The starting design was a helical minibinder of 65 residues, lying against a largely helical DUF6285 domain-containing protein from bacteria.

Target sequence: MQDRPTAAELLATIEEYLTGEVLPNVSGTLRYHTLVAANMVRILEREAEQYPGAVATEREALCSLLGIEPVGRAEGQVAALNAALADRLRNGSGPAFERDALEVLLPATKAKLDINKPGYDSYDMAAEVNLP

Starting binder sequence: VVEELQELFDTGSFEENPAKSIQLSQEFVKQIKEGKIEITSDVLQLLFKINEALQNSPELRFQLQ

Folding the sequences together gives this model.
């Protein structure tokens, strides 16, 4: 059955503590470290929420692109699928295949990048990072 | 951006400054989506290398900006 609390729920609780309880009561270097810790927790939260679905989607798209049957765990198969794709790209696959590969790779890459940096927001992390 | 990313992979340096590499990768993806980069085999190969690096080194996704 579902395991409660999930990793994402635990991380959200930790983030709430760091930003709601710790951050308002610290200053200087400790405030900087608290902001770094809270941001790391947010990144992990997004990873736990988003990455399993993103890699499953990537595996299915790569299987369709390459004509390979999905087998086993998505992340494990993606390594073999990447090796096959690298071989196809190296051997000159033609513009139609390259267009199809772009349509697979672009969303997959963006999804992974989005875990690190959300679309906008709410922390002034660039200013804080520049202080040390 | 294409030239900067290619240099990072040519020198094996993509993972050495993860914040810079992530920033360049985000700009690269954005420019592709906006149609500002001509889609060549080299560009596609570069996109593949970025995706593979992010898959193989999840800690790259944990860098502060």
């Amino acid at each position: 059955m579902q395991d409660r609390p999930t990793a994402a729920e635990l991380l959200a609780t930790i983030e709430e503590y760091l930003t709601g309880e710790v951050l308002p009561n610290v200053s200087g270097t400790l405030r900087y470290h608290t902001l770094v810790a809270a941001n790391m927790v947010r990144i992990l939260e997004r990873e736990a929420e988003q990455y399993p679905g993103a890699v499953a989607t990537e595996r299915e798209a790569l299987c369709s692109l390459l004509g390979i049957e999905p087998v086993g765990r998505a992340e494990g198969q993606v390594a073999a699928l990447n090796a096959a794709l690298a071989d196809r790209l190296r051997n000159g696959s033609g513009p139609a295949f390259e267009r199809d590969a772009l349509e697979v790779l672009l969303p997959a890459t963006k999804a992974k990048l989005d875990i690190n940096k959300p679309g906008y927001d709410s922390y002034d992390m660039a200013a804080e990072v520049n202080l040390p | 951006v294409v030239e900067e990313l290619q240099e990072l992979f040519d020198t094996g340096s993509f993972e050495e400054n993860p914040a810079k590499s992530i920033q360049l990768s985000q700009e690269f993806v954005k420019q592709i989506k906006e149609g500002k980069i001509e889609i060549t085999s080299d560009v596609l190969q570069l996109l593949f290398k970025i995706n593979e690096a992010l898959q193989n080194s999840p800690e790259l996704r944990f860098q502060l900006q």

The binder's helix 2 ran along target L106, K110 and L113. Helix 3 set binder L44, L47 and F48 against a hydrophobic patch that included target L89, L102 and L105, then met target E58 and K112 through binder N51 and Q55. Near the C-terminus, binder R61 and F62 reached target E47 and its neighbours.

All structures were modelled rather than measured, so every effect on binding is a prediction. Each trial was built on the baseline, the best design up to that point, and compared with it.

Trial 1. Next to the baseline, the V29I and L44Y variant was predicted to bind far worse. Binder L44 had nestled among target L89, E98, A101 and L102. Tyrosine hydrogen-bonded to the E98 backbone but lost L89 and A101, while isoleucine at binder position 29 traded target K110 for T109. The ring may have fitted the leucine's niche poorly, though either mutation could have been responsible. Neither was kept.

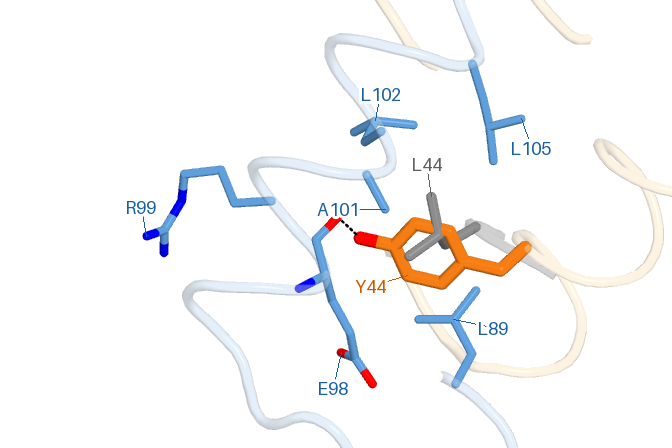
L44Y near target L89, E98, A101 and L102, with the old side chain in gray, the new one in orange and target residues in blue. Only one of the repeated predictions is pictured each time, with dashes for its possible hydrogen bonds; the text goes by what most predictions agree on, which may be fewer bonds.

Trial 2. When Q26L and Q55R were put into the binder, predicted affinity roughly held. Leucine in helix 2 stayed on target L113 and exchanged K117 for K110. Arginine in helix 3 gave up the glutamine's hydrogen bonds to target Y51 and K112 and only grazed the surface. Those bonds may have been worth little, or the leucine may have compensated. The baseline stood.

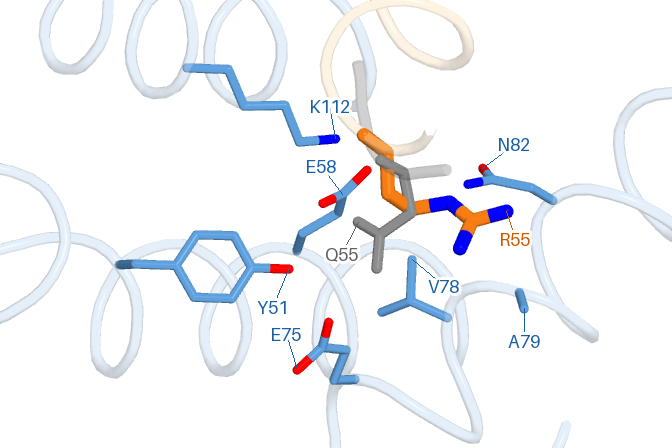
Q55R near target Y51, V78, N82 and K112.

Trial 3. Predicted binding after L54D was weaker. Binder L54, in helix 3, had rested against target K112 and L113, whereas aspartate only brushed K112 and N116. Binder N51 also lost its hydrogen bond to target E58. Nonpolar contact here seemed to be worth more than an opposite charge near the lysine, and leucine stayed.

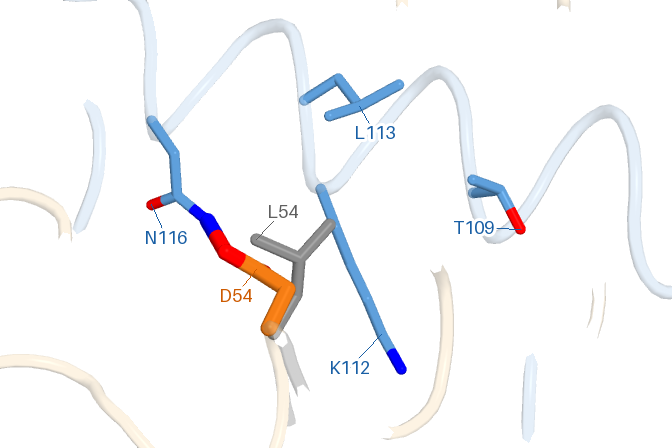
L54D near target K112, L113 and N116.

Trial 4. Introducing F62L gave tighter modelled binding. The phenylalanine in helix 4 had lain across target I43, L44 and E47. Leucine kept I43 and E47 and gained a backbone hydrogen bond to target N116. Binder R61 lost its own backbone bond to N116 in this model but formed a hydrogen bond to target Y51. The smaller side chain may have let this end of the binder settle more comfortably. F62L entered the baseline.

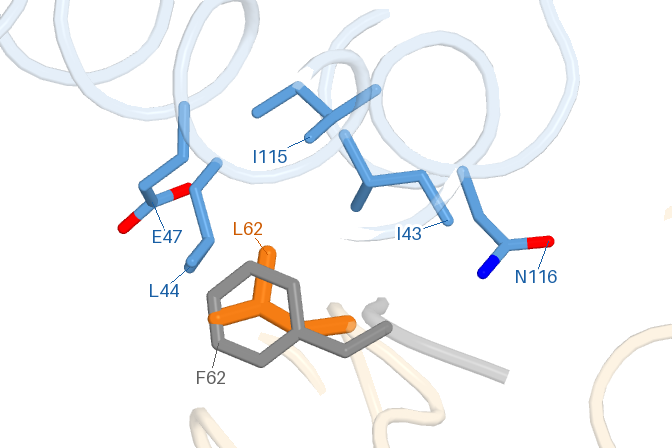
F62L near target I43, L44, E47 and N116.

Trial 5. Q55E and Q63N, in helix 3 and the C-terminal loop, strengthened predicted binding. In the baseline, binder Q55 had leaned on target V78 and K112. Glutamate formed a salt bridge with K112 and a hydrogen bond to target N82, despite sitting near the like charge of target E58. Binder position 63 only skimmed target N116 before and after, while binder Q26 gained a hydrogen bond to the target L113 backbone. The salt bridge was a plausible source of the gain, but the mutations were not tested separately. Both were carried forward.

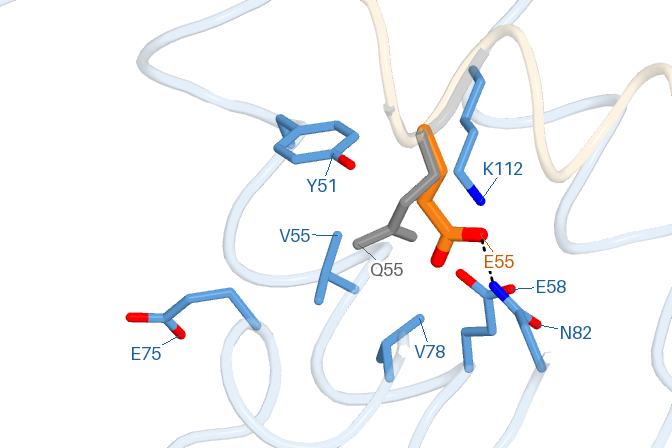
Q55E near target E58, V78, N82 and K112.

Trial 6. The prediction for Q26E with L54D was that binding went sharply down. Glutamate lost the glutamine's hydrogen bond to the target L113 backbone and its contact with K117, and sat near the negative charge of target D114. Aspartate hydrogen-bonded to target N116 but left L113. L54D had already been unfavourable on an earlier baseline, and charge repulsion may have added to the cost. Both were dropped.

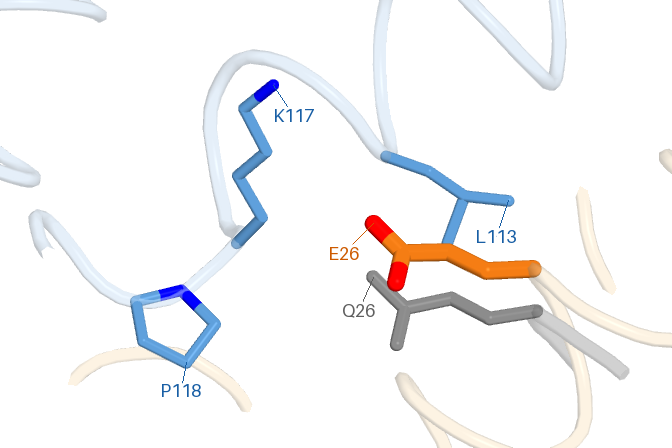
Q26E near target L113, K117 and P118.

Trial 7. Against the baseline, the L54A and L62R variant was expected to bind worse. Alanine kept target K112 and made a backbone hydrogen bond to N116, but no longer reached L113. Arginine found no stable contact where the leucine had met target I43 and E47. The whole binder shifted, with helix 2 losing target K110. Removing two nonpolar supports probably loosened the fit, though their shares could not be separated. The leucines stayed.

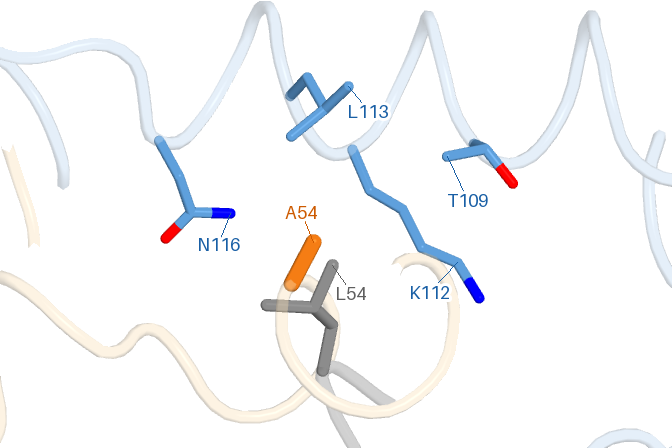
L54A near target K112, L113 and N116.

Trial 8. With E55N and L62M in the binder, computed affinity was about unchanged. Asparagine replaced the salt bridge with hydrogen bonds to target E58 and K112, and removed the like-charge pairing with E58. Methionine kept the leucine's contacts and added target L44. This suggested that a neutral polar residue could serve at binder position 55 and a flexible nonpolar one at 62. The baseline was retained.

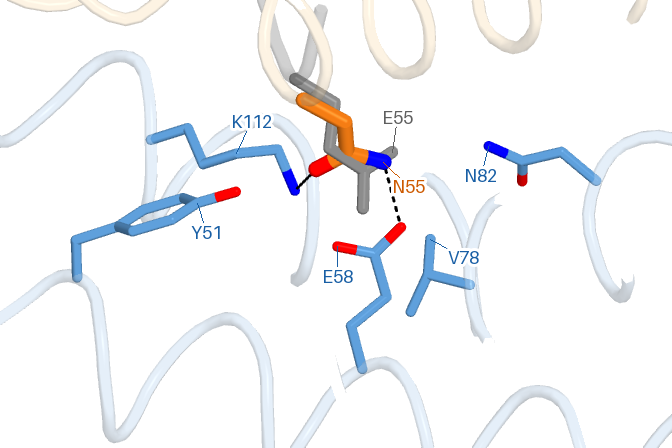
E55N near target E58, N82 and K112.

Trial 9. Binding after S25G and L62K was predicted to be weaker. Binder S25 had sat against target L113, which glycine hardly reached. Lysine lay along target I43, L44 and E47 and kept the backbone bond to N116, but formed no salt bridge with E47. Glycine may have destabilised helix 2, or the lysine's charge may have suited its partly nonpolar surroundings poorly. Neither was adopted.

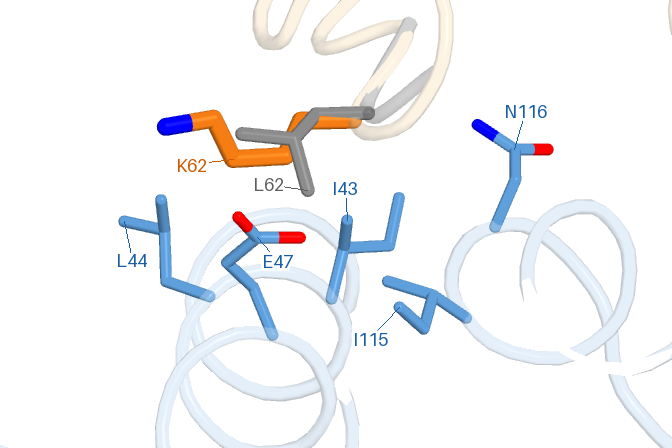
L62K near target I43, L44, E47 and N116.

Trial 10. Introducing F48Y led to looser predicted binding. Binder F48, in the middle of helix 3, had been surrounded by target N82, L85, A86, L89 and L105. Tyrosine kept N82 and A86 but lost the leucines. Its hydroxyl gained no hydrogen bond to the target and probably kept the ring from seating in this greasy pocket. Phenylalanine remained.

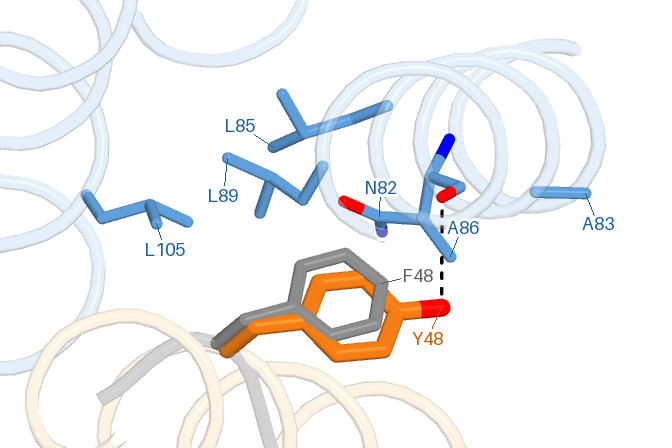
F48Y near target N82, L85, A86, L89 and L105.

Trial 11. I50M and L64I, in helix 3 and the binder's tail, weakened modelled binding. Methionine made fuller contact with target T109 than the old isoleucine had. Binder L64 had covered target M40, I43 and L44, whereas isoleucine at that position reached only L44. The lost coverage was a likely cause, although it was not isolated. The pair was set aside.

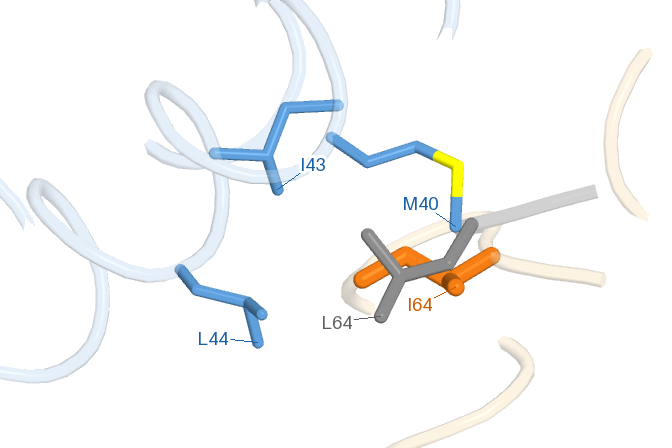
L64I near target M40, I43 and L44.

Trial 12. For L44W with F48Q, the computed result was that binding went down. Tryptophan hydrogen-bonded to target E98 and touched R99 but, like tyrosine earlier, left L89 and A101. Glutamine kept only target A86 and L89 from the phenylalanine's pocket. Both changes thinned the contact with the hydrophobic patch, and the new hydrogen bond apparently could not make up for it. Neither was kept.

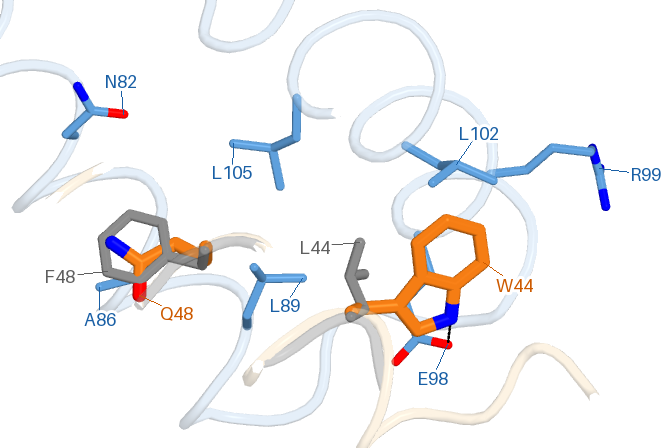
L44W and F48Q near target A86, L89, E98, L102 and L105.

Trial 13. Compared with the baseline, the V29A variant was predicted to bind about equally well. Valine in helix 2 had touched target L106 and K110, while alanine only just reached L106. Binder K33 lost contact with both as well. This stretch of helix 2 therefore seemed to contribute little. With nothing gained, valine stayed.

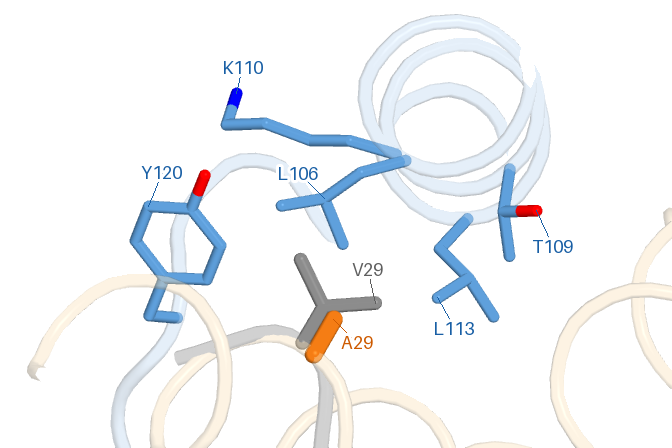
V29A near target L106 and K110.

Trial 14. When S25F was put into the binder, predicted affinity fell steeply. The serine had sat directly against target L113, and there may have been no room for a large ring between the helices. The variant could not be placed reliably on the target, so no new contacts were available to check that idea. Serine was retained.

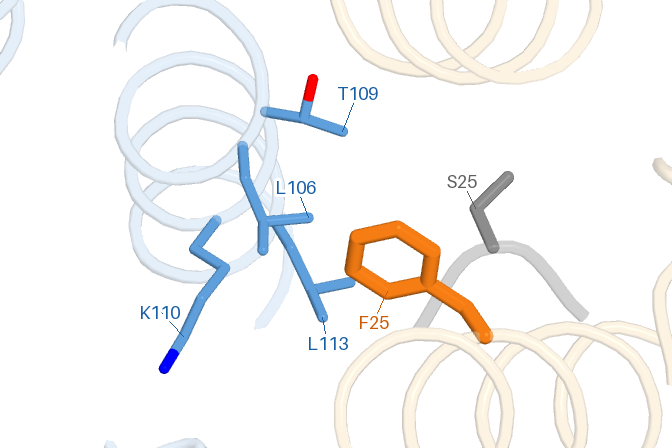
S25F near target T109, K110 and L113.

Trial 15. Modelled binding after N51Q was much weaker. Binder N51 had hydrogen-bonded to target E58, T109 and K112 while touching L105. Glutamine kept the bonds to T109 and K112 but lost E58 and L105. Farther away, binder Q26 and S41 lost their hydrogen bonds to the target. One extra methylene seemed enough to upset a closely fitted polar site and nudge the rest of the interface. Asparagine stayed.

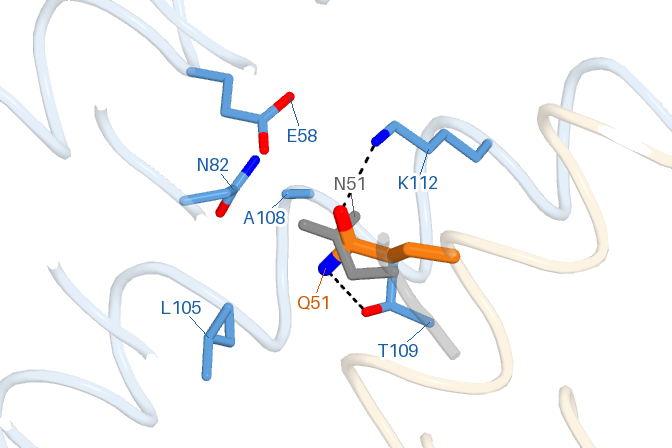
N51Q near target E58, L105, T109 and K112.

Trial 16. Introducing I50M and R61Q produced far looser predicted binding. Methionine again settled against target T109. Binder R61 had formed a salt bridge with target E47, lain against Y51 and K112, and, in this baseline, bonded through its backbone to N116. Glutamine only touched N116, and binder E55 lost its bond to target N82. Losing the arginine's charge and reach was the likelier explanation, but I50M had also been in an earlier weakened variant and could not be cleared. Both were discarded.

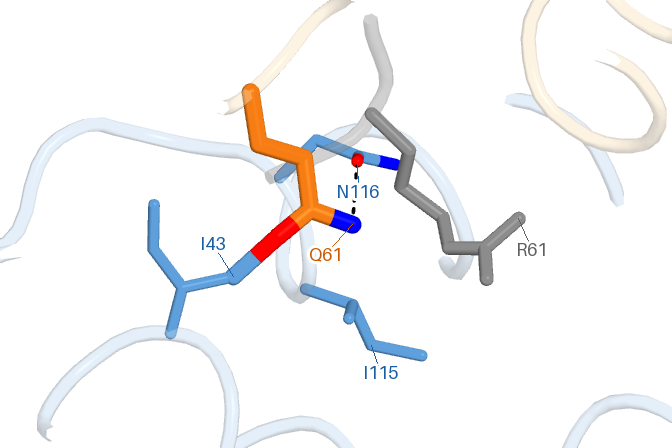
R61Q near target I43, I115 and N116, with the old binder laid onto the new pose.

Trial 17. L47F, in the binder's helix 3, greatly weakened computed binding. Phenylalanine kept the leucine's contacts with target L105, L106 and T109 and added L102, so the local contacts did not explain the drop. Binder I22, Q26 and K33 all lost interactions with the target, which suggested that the bulkier ring had levered helix 2 out of position. Leucine was kept.

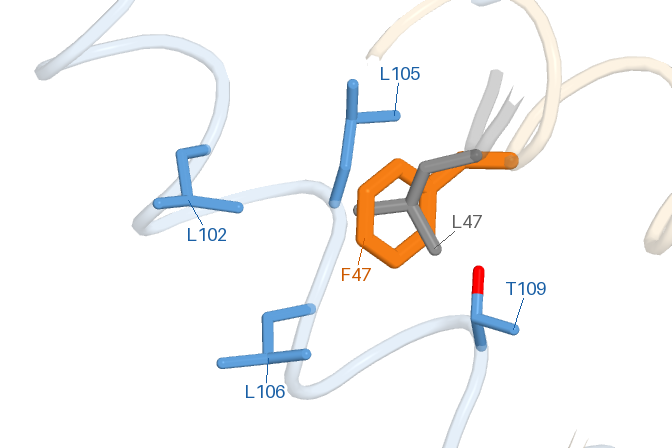
L47F near target L102, L105, L106 and T109.

Trial 18. The prediction for S41E with L54G was that binding went far down. Binder S41, at the start of helix 3, had hydrogen-bonded to target E98, and binder L54 had covered target K112 and L113. The model gave no trustworthy arrangement for this variant. Glutamate may have been repelled by E98, while glycine removed a nonpolar side chain and may have weakened the helix. The baseline stood.

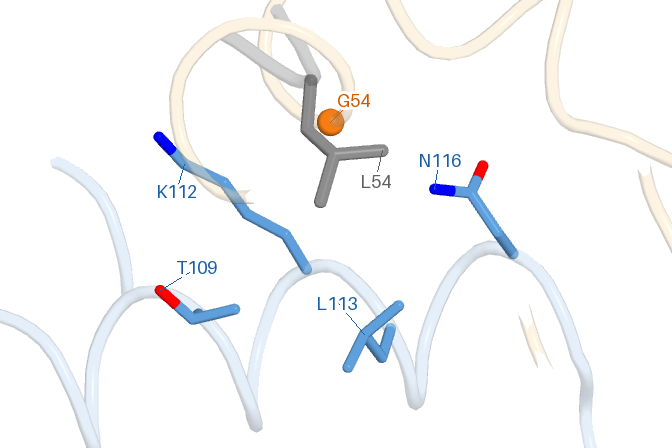
L54G near target K112, L113 and N116.

Trial 19. Next to the baseline, the F48W variant was expected to bind about as well. Tryptophan kept target N82, L85, A86 and L105, lost L89, and hydrogen-bonded to the N82 backbone. Binder Q26 and S41 lost their hydrogen bonds to the target, perhaps offsetting that gain. Unlike tyrosine, this ring stayed in the pocket and found a partner for its polar group, so size alone was probably not what mattered here. F48W was not carried forward.

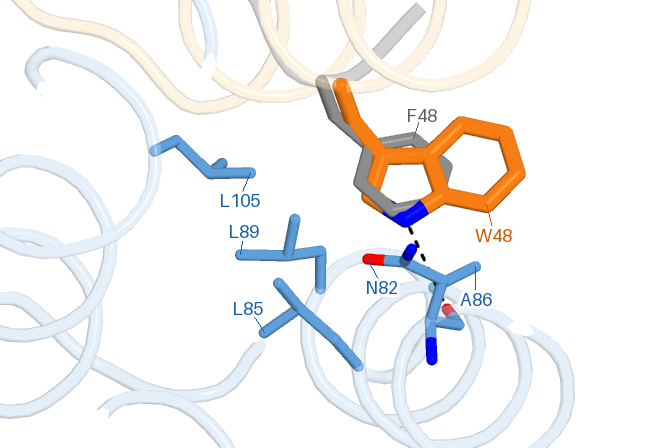
F48W near target N82, L85, A86, L89 and L105.

The best design overall came from trial 5 and carried Q55E, F62L and Q63N. It was predicted to bind far better than the starting design, with a confidently modelled interface.

Final binder sequence: VVEELQELFDTGSFEENPAKSIQLSQEFVKQIKEGKIEITSDVLQLLFKINEALENSPELRLNLQ

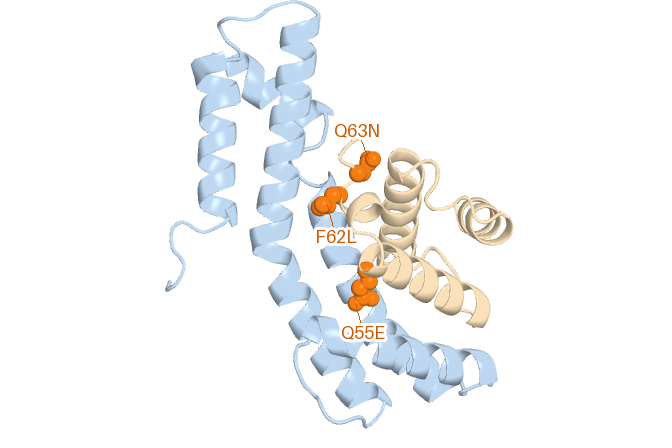
The whole final complex, with the target in pale blue, the binder in pale orange and the side chains that differ from the start as orange spheres.

Taken together, the predictions favoured a closely fitted nonpolar core on helix 3. That meant leucine at binder position 47 against target L105 and L106, phenylalanine or tryptophan at 48 in the pocket by target L85, and leucine at 54 over target K112 and L113. Toward the C-terminus, they favoured leucine over phenylalanine at binder position 62, with methionine apparently tolerated. Leucines at binder positions 44 and 64 also looked preferable, though these were only changed in pairs.

Among the polar contacts, the models favoured the short asparagine at binder position 51, bridging target E58, T109 and K112. Paired mutations pointed to arginine at binder position 61 for target E47, and to glutamate or asparagine at 55 for target K112. On helix 2, serine suited position 25, while 29 tolerated alanine.

The predictions argued against large rings at binder positions 25 and 47, tyrosine at 48, a longer amide at 51 and aspartate at 54. With less certainty, they also disfavoured aromatics at 44, small residues at 54, positive charge at 62, and acids at 26 or 41, next to target D114 and E98.